Mutational analysis of a minibinder against bacterial aldoketomutase

Target, bacterial aldoketomutase: MKFLWTTIYVTHLDESIAFYTELVGLKLLRRFAAGPGMELAFLGNGVEGETTVELLADSSQSAVQHGDFVSLGFAVESLDAMLETVKSKNIPVHSGPIETPASKFFTVKDPNGLSVQFFQAK

Starting binder: SERRRRRLRREFALALKRLANQIPELDDENLDELEREIKELARQFPELFRGGNVIDFTIEDGDSPEIVVFTISMDDDGNVTVERRREQ

Computed backbone of the complex, before any changes:
């Protein structure tokens, strides 16, 4: 069984694309529109077979709420470098940084309030 | 109801995207096949085309300025028409 994609409902598509491409480092692979107020984006690291992220913006919905019940994790080579990057972009750290013998990680919120964790294996 | 219609719009949009993502290249042969798939999909969502409503499905590759547009409509007998164009 392969994990193909996750679908994230978002309020504003462009702002969400910028977060996942400019901060997280994913590529915008395809963009779609399906009638007025229905827009989608397909994001990934460009490697075939790797899990992708799908964004859906439906203007007929007011606010989306992801709460603290779902989080996405992304591997980074340097957590310290990522911490400096989020600071320079004025993105608040939501939790952490936490360090264990095997790892360190911290969490931010995406533009929709979805938790995104950056993780460095030691 | 309006809630049901919103749900169907999202389902249709996601299904359209999944059909499009089965083709890696937006060449004419692949787009001909995609057009046939869109026709079959649209027949399963007649409520979205009620009253002569028309849906434009747009595809844009991340590394290309070219945009492909499918204009989807359905007549009162349930016959689907899909027209295709390219934009820059």
């Amino acid at each position: 069984m392969k994990f193909l994609w996750t679908t994230i409902y978002v309020t504003h598509l462009d702002e969400s694309i910028a977060f996942y491409t400019e901060l997280v480092g994913l590529k915008l692979l395809r963009r779609f529109a399906a009638g007025p107020g229905m827009e989608l984006a397909f994001l990934g690291n460009g490697v075939e077979g790797e899990t992708t992220v799908e964004l859906l913006a439906d203007s007929s919905q007011s606010a989306v709420q992801h709460g603290d019940f779902v989080s996405l994790g992304f591997a980074v080579e340097s957590l310290d470098a990522m911490l400096e990057t989020v600071k320079s972009k004025n993105i608040p750290v939501h939790s952490g940084p936490i360090e264990t013998p095997a790892s360190k990680f911290f969490t931010v919120k995406d533009p929709n309030g979805l938790s995104v964790q950056f993780f460095q294996a030691k | 109801s309006e809630r049901r219609r919103r749900r169907l719009r999202r389902e249709f949009a996601l299904a359209l995207k999944r059909l499009a993502n089965q083709i890696p290249e937006l060449d004419d042969e692949n787009l001909d096949e995609l057009e046939r798939e869109i026709k079959e999909l649209a027949r399963q969502f007649p409520e979205l085309f009620r009253g002569g409503n028309v849906i434009d499905f747009t595809i844009e590759d991340g590394d290309s300025p070219e945009i492909v547009v499918f204009t989807i409509s359905m007549d009162d007998d349930g016959n689907v028409t899909v027209e295709r164009r390219r934009e820059q």

All structures are computer models, and all effects on binding are predicted from them rather than measured.

(1) Arg9→Tyr, in the binder's first helix, is predicted to bind about as strongly as the starting design, which remains the incumbent. Both side chains lie against target Met38, but tyrosine hydrogen-bonds to the target backbone at Ala34 and Gly35 instead of Pro36. Binder Arg6 also gains polar contacts, without net benefit.

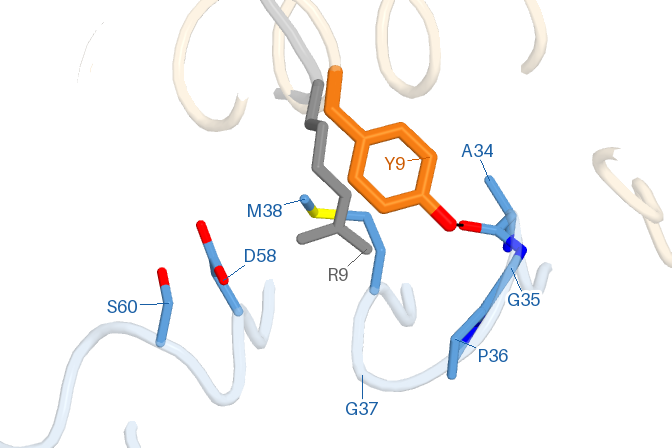
Arg9→Tyr near target Ala34, Gly35, Pro36 and Met38, with the old side chain gray, the new one orange and target residues blue. Here and below, any dashes link polar atoms that lie close in one sampled model; only those that persist from model to model count as bonds in the text.

(2) The Ile59→Pro variant shows greatly reduced predicted binding. Ile59, in the binder's first strand, rests on target Phe32, whereas the proline variant cannot be placed reliably. Proline lacks an amide hydrogen and restricts the backbone, so it may distort the strand that pairs with the target.

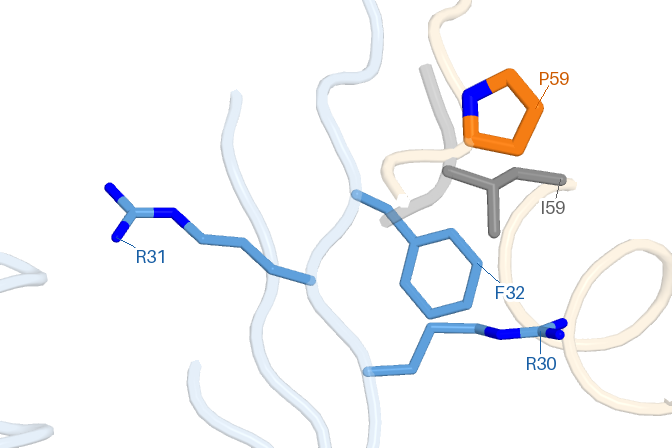
Ile59→Pro with target Arg30, Arg31 and Phe32.

(3) Computed affinity following Asn21→Tyr/Ile55→Thr/Asp56→Asn is essentially unchanged. On the helix, Tyr21 keeps the contact with target Phe42 and adds Trp5. On the strand, residue 55 stays peripheral and residue 56 retains its backbone bond to target Gly35. Binder Arg9 loses its contacts with target Pro36 and Met38, possibly offsetting any gain.

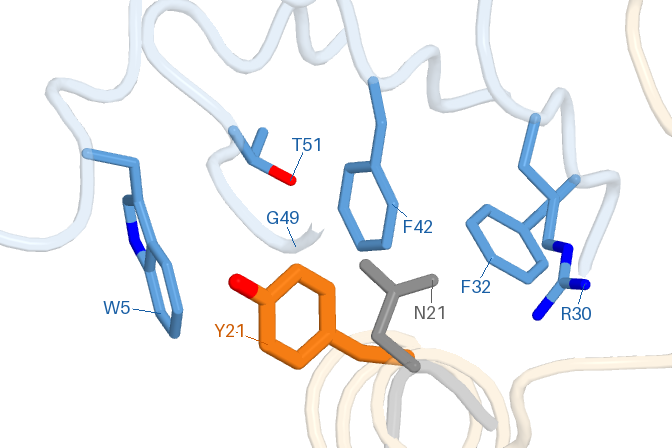
Asn21→Tyr with target Trp5, Phe32 and Phe42.

(4) The Leu14→Ile variant is expected to bind about as well as the incumbent. Either isomer reaches from the helix to target Leu56, suggesting that this hydrophobic contact tolerates a change in branching.

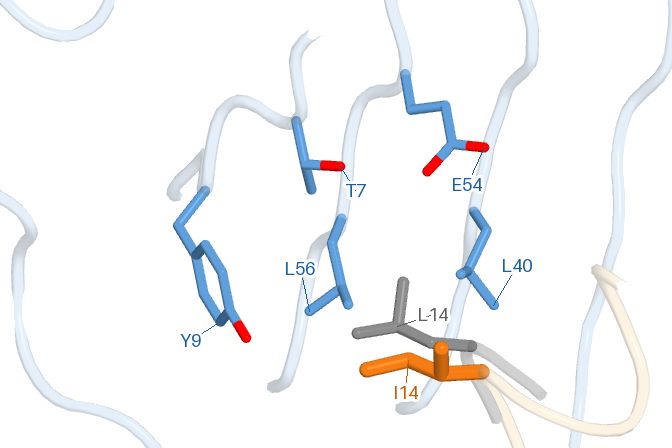
Leu14→Ile with target Thr7, Leu40 and Leu56.

(5) The Ile59→Leu variant shows reduced binding in the model. Leucine still meets target Phe32, but the backbone of binder Pro24 loses its hydrogen bond to target Arg30. The β-branched isoleucine may support the strand and its surroundings better than either leucine or proline.

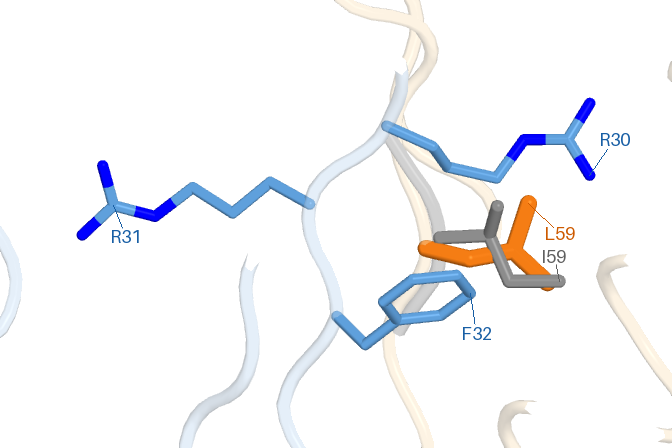
Ile59→Leu with target Arg30, Arg31 and Phe32.

(6) Predicted affinity after Ala13→Ile/Leu14→Phe/Glu60→Phe turns out lower. The new side chains add packing against target Ala34, Leu40 and Arg31–Ala33, respectively, while binder Arg6, Arg9 and Arg10 each lose some. Extra bulk may displace the start of the helix, although no single mutation can be blamed.

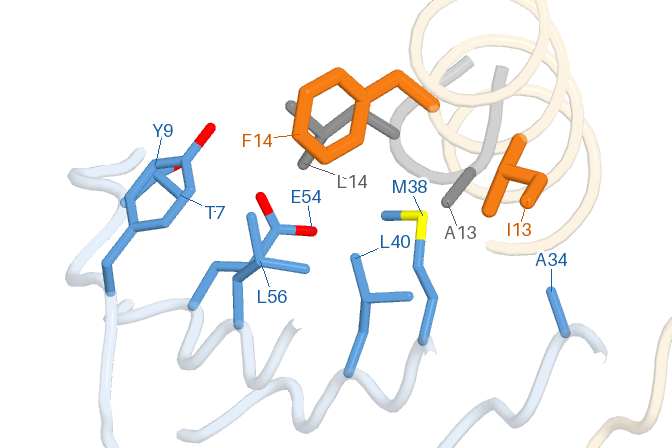
Ala13→Ile/Leu14→Phe with target Ala34, Met38, Leu40 and Leu56.

(7) The Gly62→Thr variant is predicted to bind more strongly than the incumbent and replaces it. This loop residue, just beyond the strand, keeps its backbone pairing with target Leu29 and adds a hydrogen bond to the backbone of target Leu28. The new hydroxyl plausibly secures the strand's end, and binder Asn21 also gains a bond to target Arg30.

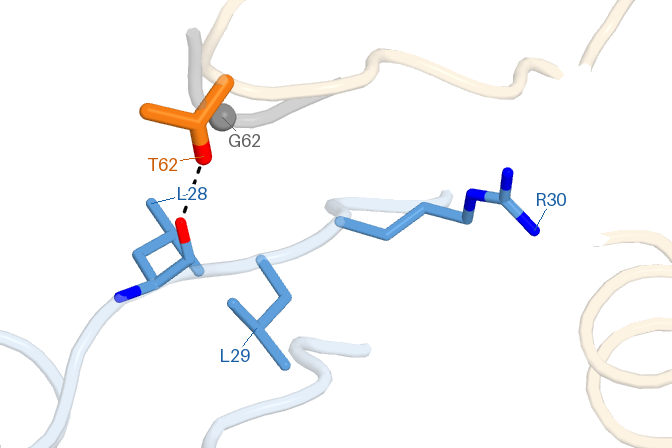
Gly62→Thr with target Leu28, Leu29 and Arg30.

(8) The Lys17→Leu variant shows improved predicted binding and is carried forward. Leucine preserves the helix's packing against target Phe32 and Leu40, while the salt bridge to target Glu54 passes from binder Lys17 to Arg18. A nonpolar residue probably suits this hydrophobic patch better, particularly when a neighbor takes over the charge pairing.

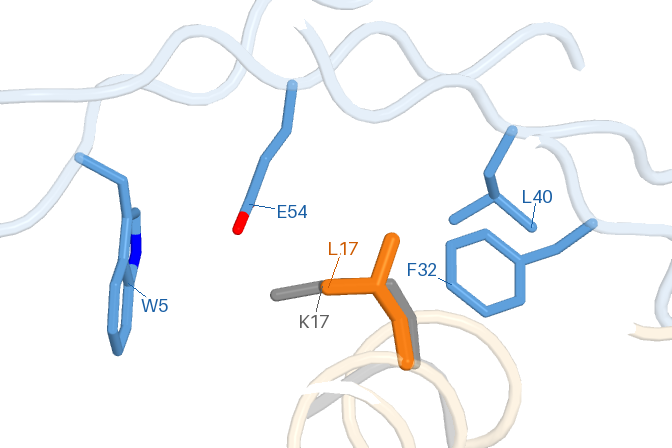
Lys17→Leu with target Phe32, Leu40 and Glu54.

(9) Modelled affinity following Ala20→Lys is far lower. Ala20, near the end of the helix, touches target Phe32 and accepts a hydrogen bond from target Arg30 through its backbone. Lysine holds no lasting contact, suggesting that a long, charged side chain fits poorly here.

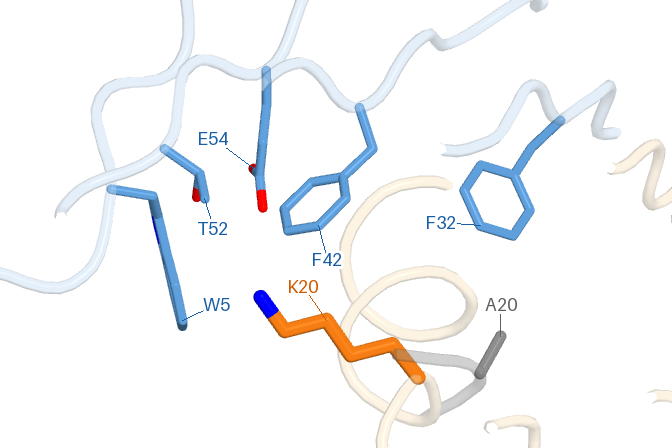
Ala20→Lys with target Trp5, Phe32 and Phe42.

(10) The Arg3→Gln variant is computed to bind about as strongly as the incumbent. Neither residue engages the target consistently from this early helical position, so the charge appears dispensable.

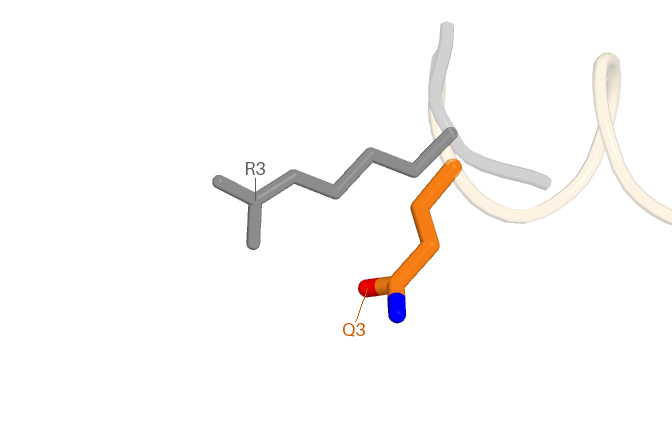
Arg3→Gln, with no target residue close enough to draw.

(11) The Ser1→Gly variant shows essentially unchanged predicted binding. The binder's N-terminal residue forms no stable target contact with or without its side chain.

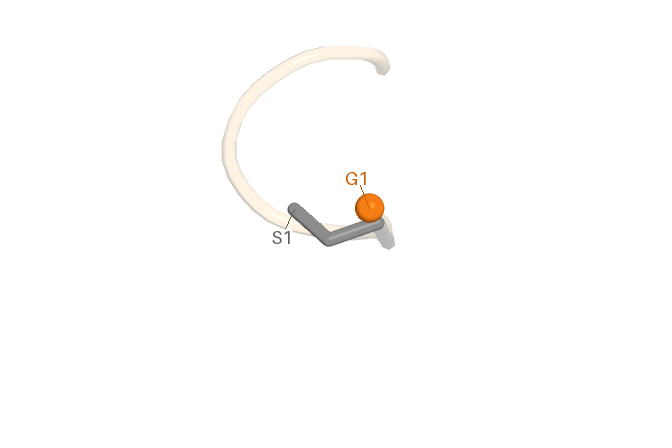
Ser1→Gly, with no target residue in range.

(12) Predicted affinity following Leu17→Ala/Asp56→Glu/Thr62→Gly turns out higher, making this variant the incumbent. Ala17 keeps target Phe32 and exchanges Leu40 for Phe42, Glu56 retains the backbone bond to target Gly35, and the restored Gly62 keeps only its pairing with target Leu29. Binder Arg18 now reaches target Phe42 and binder Asn21 bonds to target Thr51, although binder Pro24 releases target Arg30. A smaller residue 17 may let the helix settle closer, but this variant does not isolate that effect.

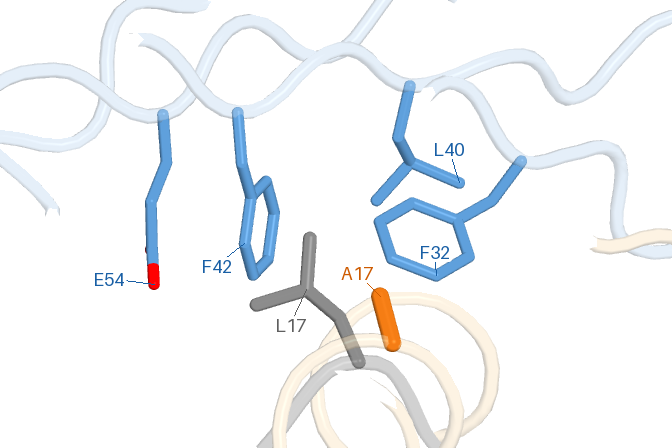
Leu17→Ala with target Phe32, Leu40 and Phe42.

(13) The Arg10→Pro/Ala13→Gln/Arg18→Met variant is expected to bind far less strongly than the incumbent. Removing the two arginines eliminates their salt bridges to target Asp58 and Glu54, a hydrogen bond to target Thr7 and most of the packing at position 10. Proline may also disrupt the helix. New bonds from Gln13 to the target backbone at Ala34 and Pro36 do not compensate.

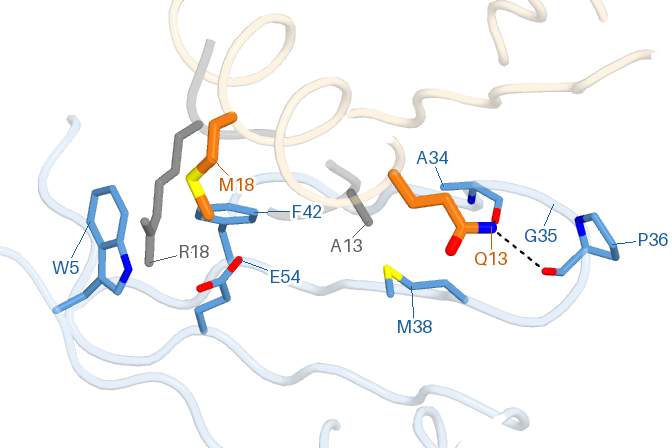
Ala13→Gln/Arg18→Met with target Trp5, Ala34, Pro36 and Glu54.

(14) The Ala13→Glu/Ala20→Phe/Glu25→Lys variant shows sharply reduced modelled binding. Glu13 adds contact with target Ala34 and Phe20 with target Phe32, while loop residue 25 still only grazes target Arg30. Binder Arg9 and Arg10 lose packing. Larger residues at 13 and 20 may shift the helix, and a carboxylate beside target Met38 may be costly, but these effects are not separated.

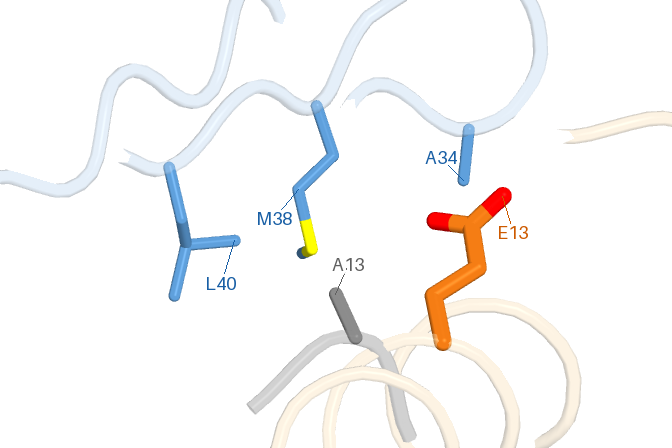
Ala13→Glu with target Ala34, Met38 and Leu40.

(15) Computed affinity after Glu56→Asp is about the same, and Glu56 stays. Both residues pair with target Gly35 through the backbone. This neutral reversion, together with the earlier benefit of Thr62, points to Ala17 as the likeliest source of the gain in variant 12.

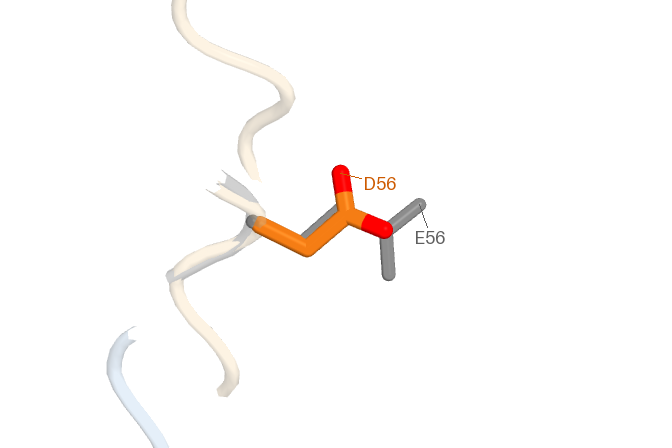
Glu56→Asp, with no target residue near enough to show.

(16) The Arg9→Tyr/Arg10→Phe/Phe57→Tyr variant is predicted to bind much more weakly than the incumbent. Phe10 keeps target Met38 and Leu56 but loses target Tyr9 and the Asp58 salt bridge, which binder Arg6 picks up. Binder Tyr9 bonds to target Ala34 instead of Pro36, and binder Tyr57 preserves packing on target Phe32 and Ala34. Since Arg9→Tyr was neutral earlier, losing Arg10 is a plausible cause, though Tyr57 may contribute.

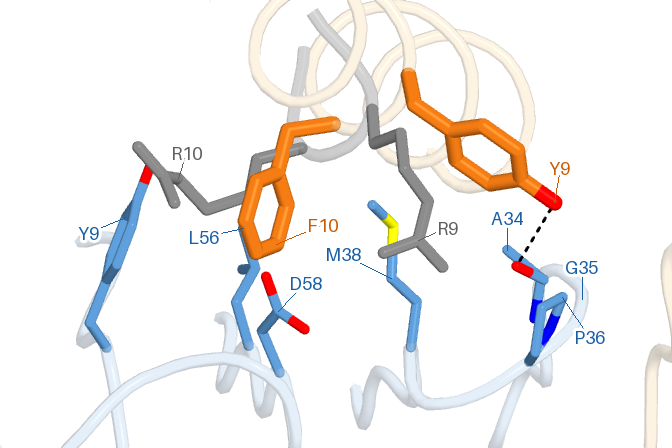
Arg9→Tyr/Arg10→Phe with target Tyr9, Met38, Leu56 and Asp58.

(17) The Asn21→Val/Glu56→Ile/Thr58→Tyr variant shows greatly reduced predicted binding. Val21 touches target Phe32 and Phe42 but cannot maintain the hydrogen bond to target Thr51. Both strand positions keep their backbone bonds, and Tyr58 adds contact with target Ala33. Binder Arg9, Leu14 and Ala17 each lose packing, suggesting a less well seated helix without identifying the mutation responsible.

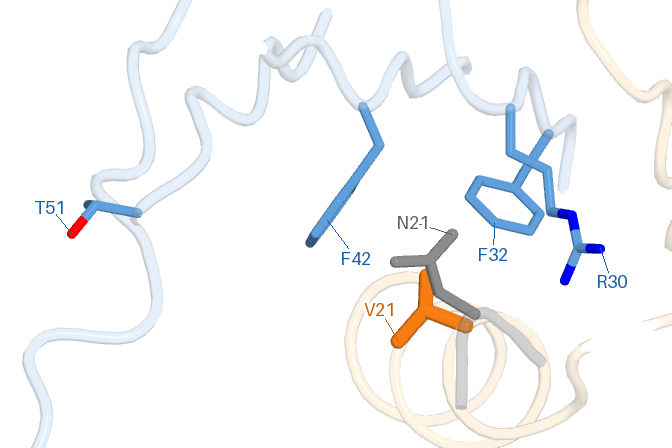
Asn21→Val with target Phe32, Phe42 and Thr51.

(18) Modelled affinity following Thr58→Glu is effectively unchanged. Glutamate keeps the backbone bond to target Ala33 and adds packing against it, consistent with a strand position that works mainly through its backbone.

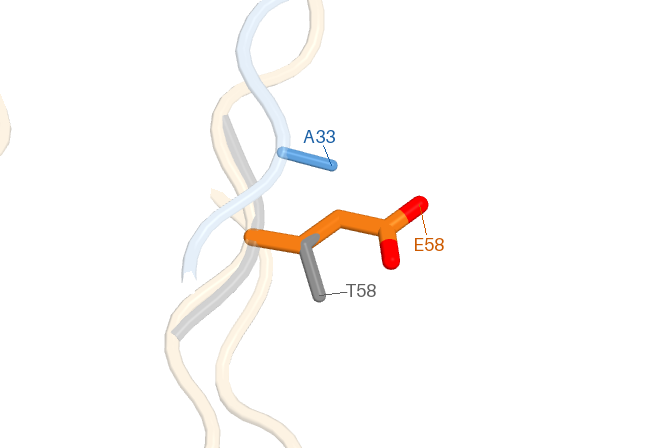
Thr58→Glu with target Ala33.

(19) The Glu37→Ala variant is expected to bind about as strongly as the incumbent. The position lies in the binder's second helix, where neither residue makes lasting contact with the target.

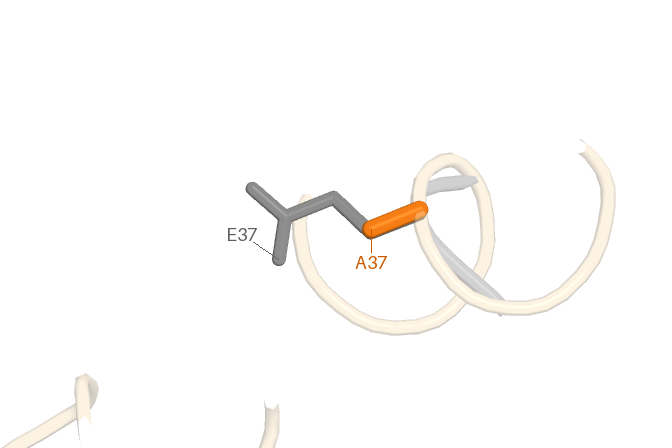
Glu37→Ala, with no target residue nearby to draw.

The best design overall is variant 12, which differs from the start by Lys17→Ala/Asp56→Glu. It is predicted to bind far more strongly than the starting design, through a confidently modelled interface.

Final binder: SERRRRRLRREFALALARLANQIPELDDENLDELEREIKELARQFPELFRGGNVIEFTIEDGDSPEIVVFTISMDDDGNVTVERRREQ

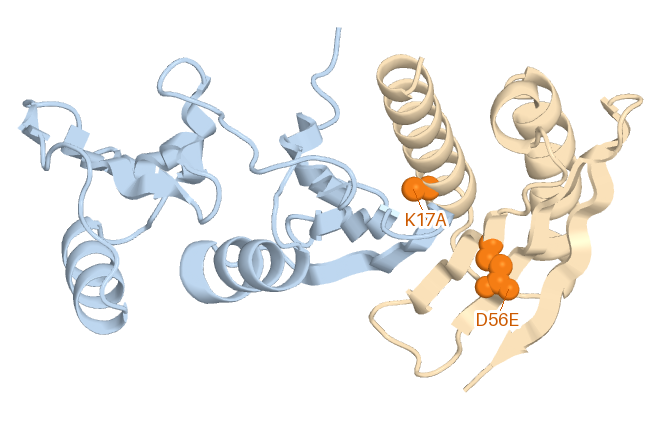
The final complex, with the target pale blue, the binder pale orange and the side chains from Lys17→Ala/Asp56→Glu as orange spheres.

The predictions favor a binder that lays a helix across the target's sheet and pairs a strand with its edge. On the helix, they favor Arg10 and Arg18 opposite target Asp58 and Glu54, leucine or isoleucine at 14 against target Leu56, and Asn21 bonding to target Thr51. Position 17 does best with a small nonpolar residue against target Phe32 and Phe42. Alanine also appears preferable at 13, beside target Met38, and at 20, whose backbone meets target Arg30. The evidence for positions 10, 13, 18 and 21 comes only from combined mutations.

Along the strand and its adjoining loop, binder residues 56, 58, 60 and 62 supply backbone hydrogen bonds, Phe57 and Ile59 cover target Phe32, and Asp61 pairs with target Arg30. Threonine at 62 helps as a single mutation but is not required. The predictions disfavor proline within the binding helix or strand, leucine at 59, lysine at 17 or 20, and combinations that enlarge the interface alanines or remove Arg10, even when they create new contacts.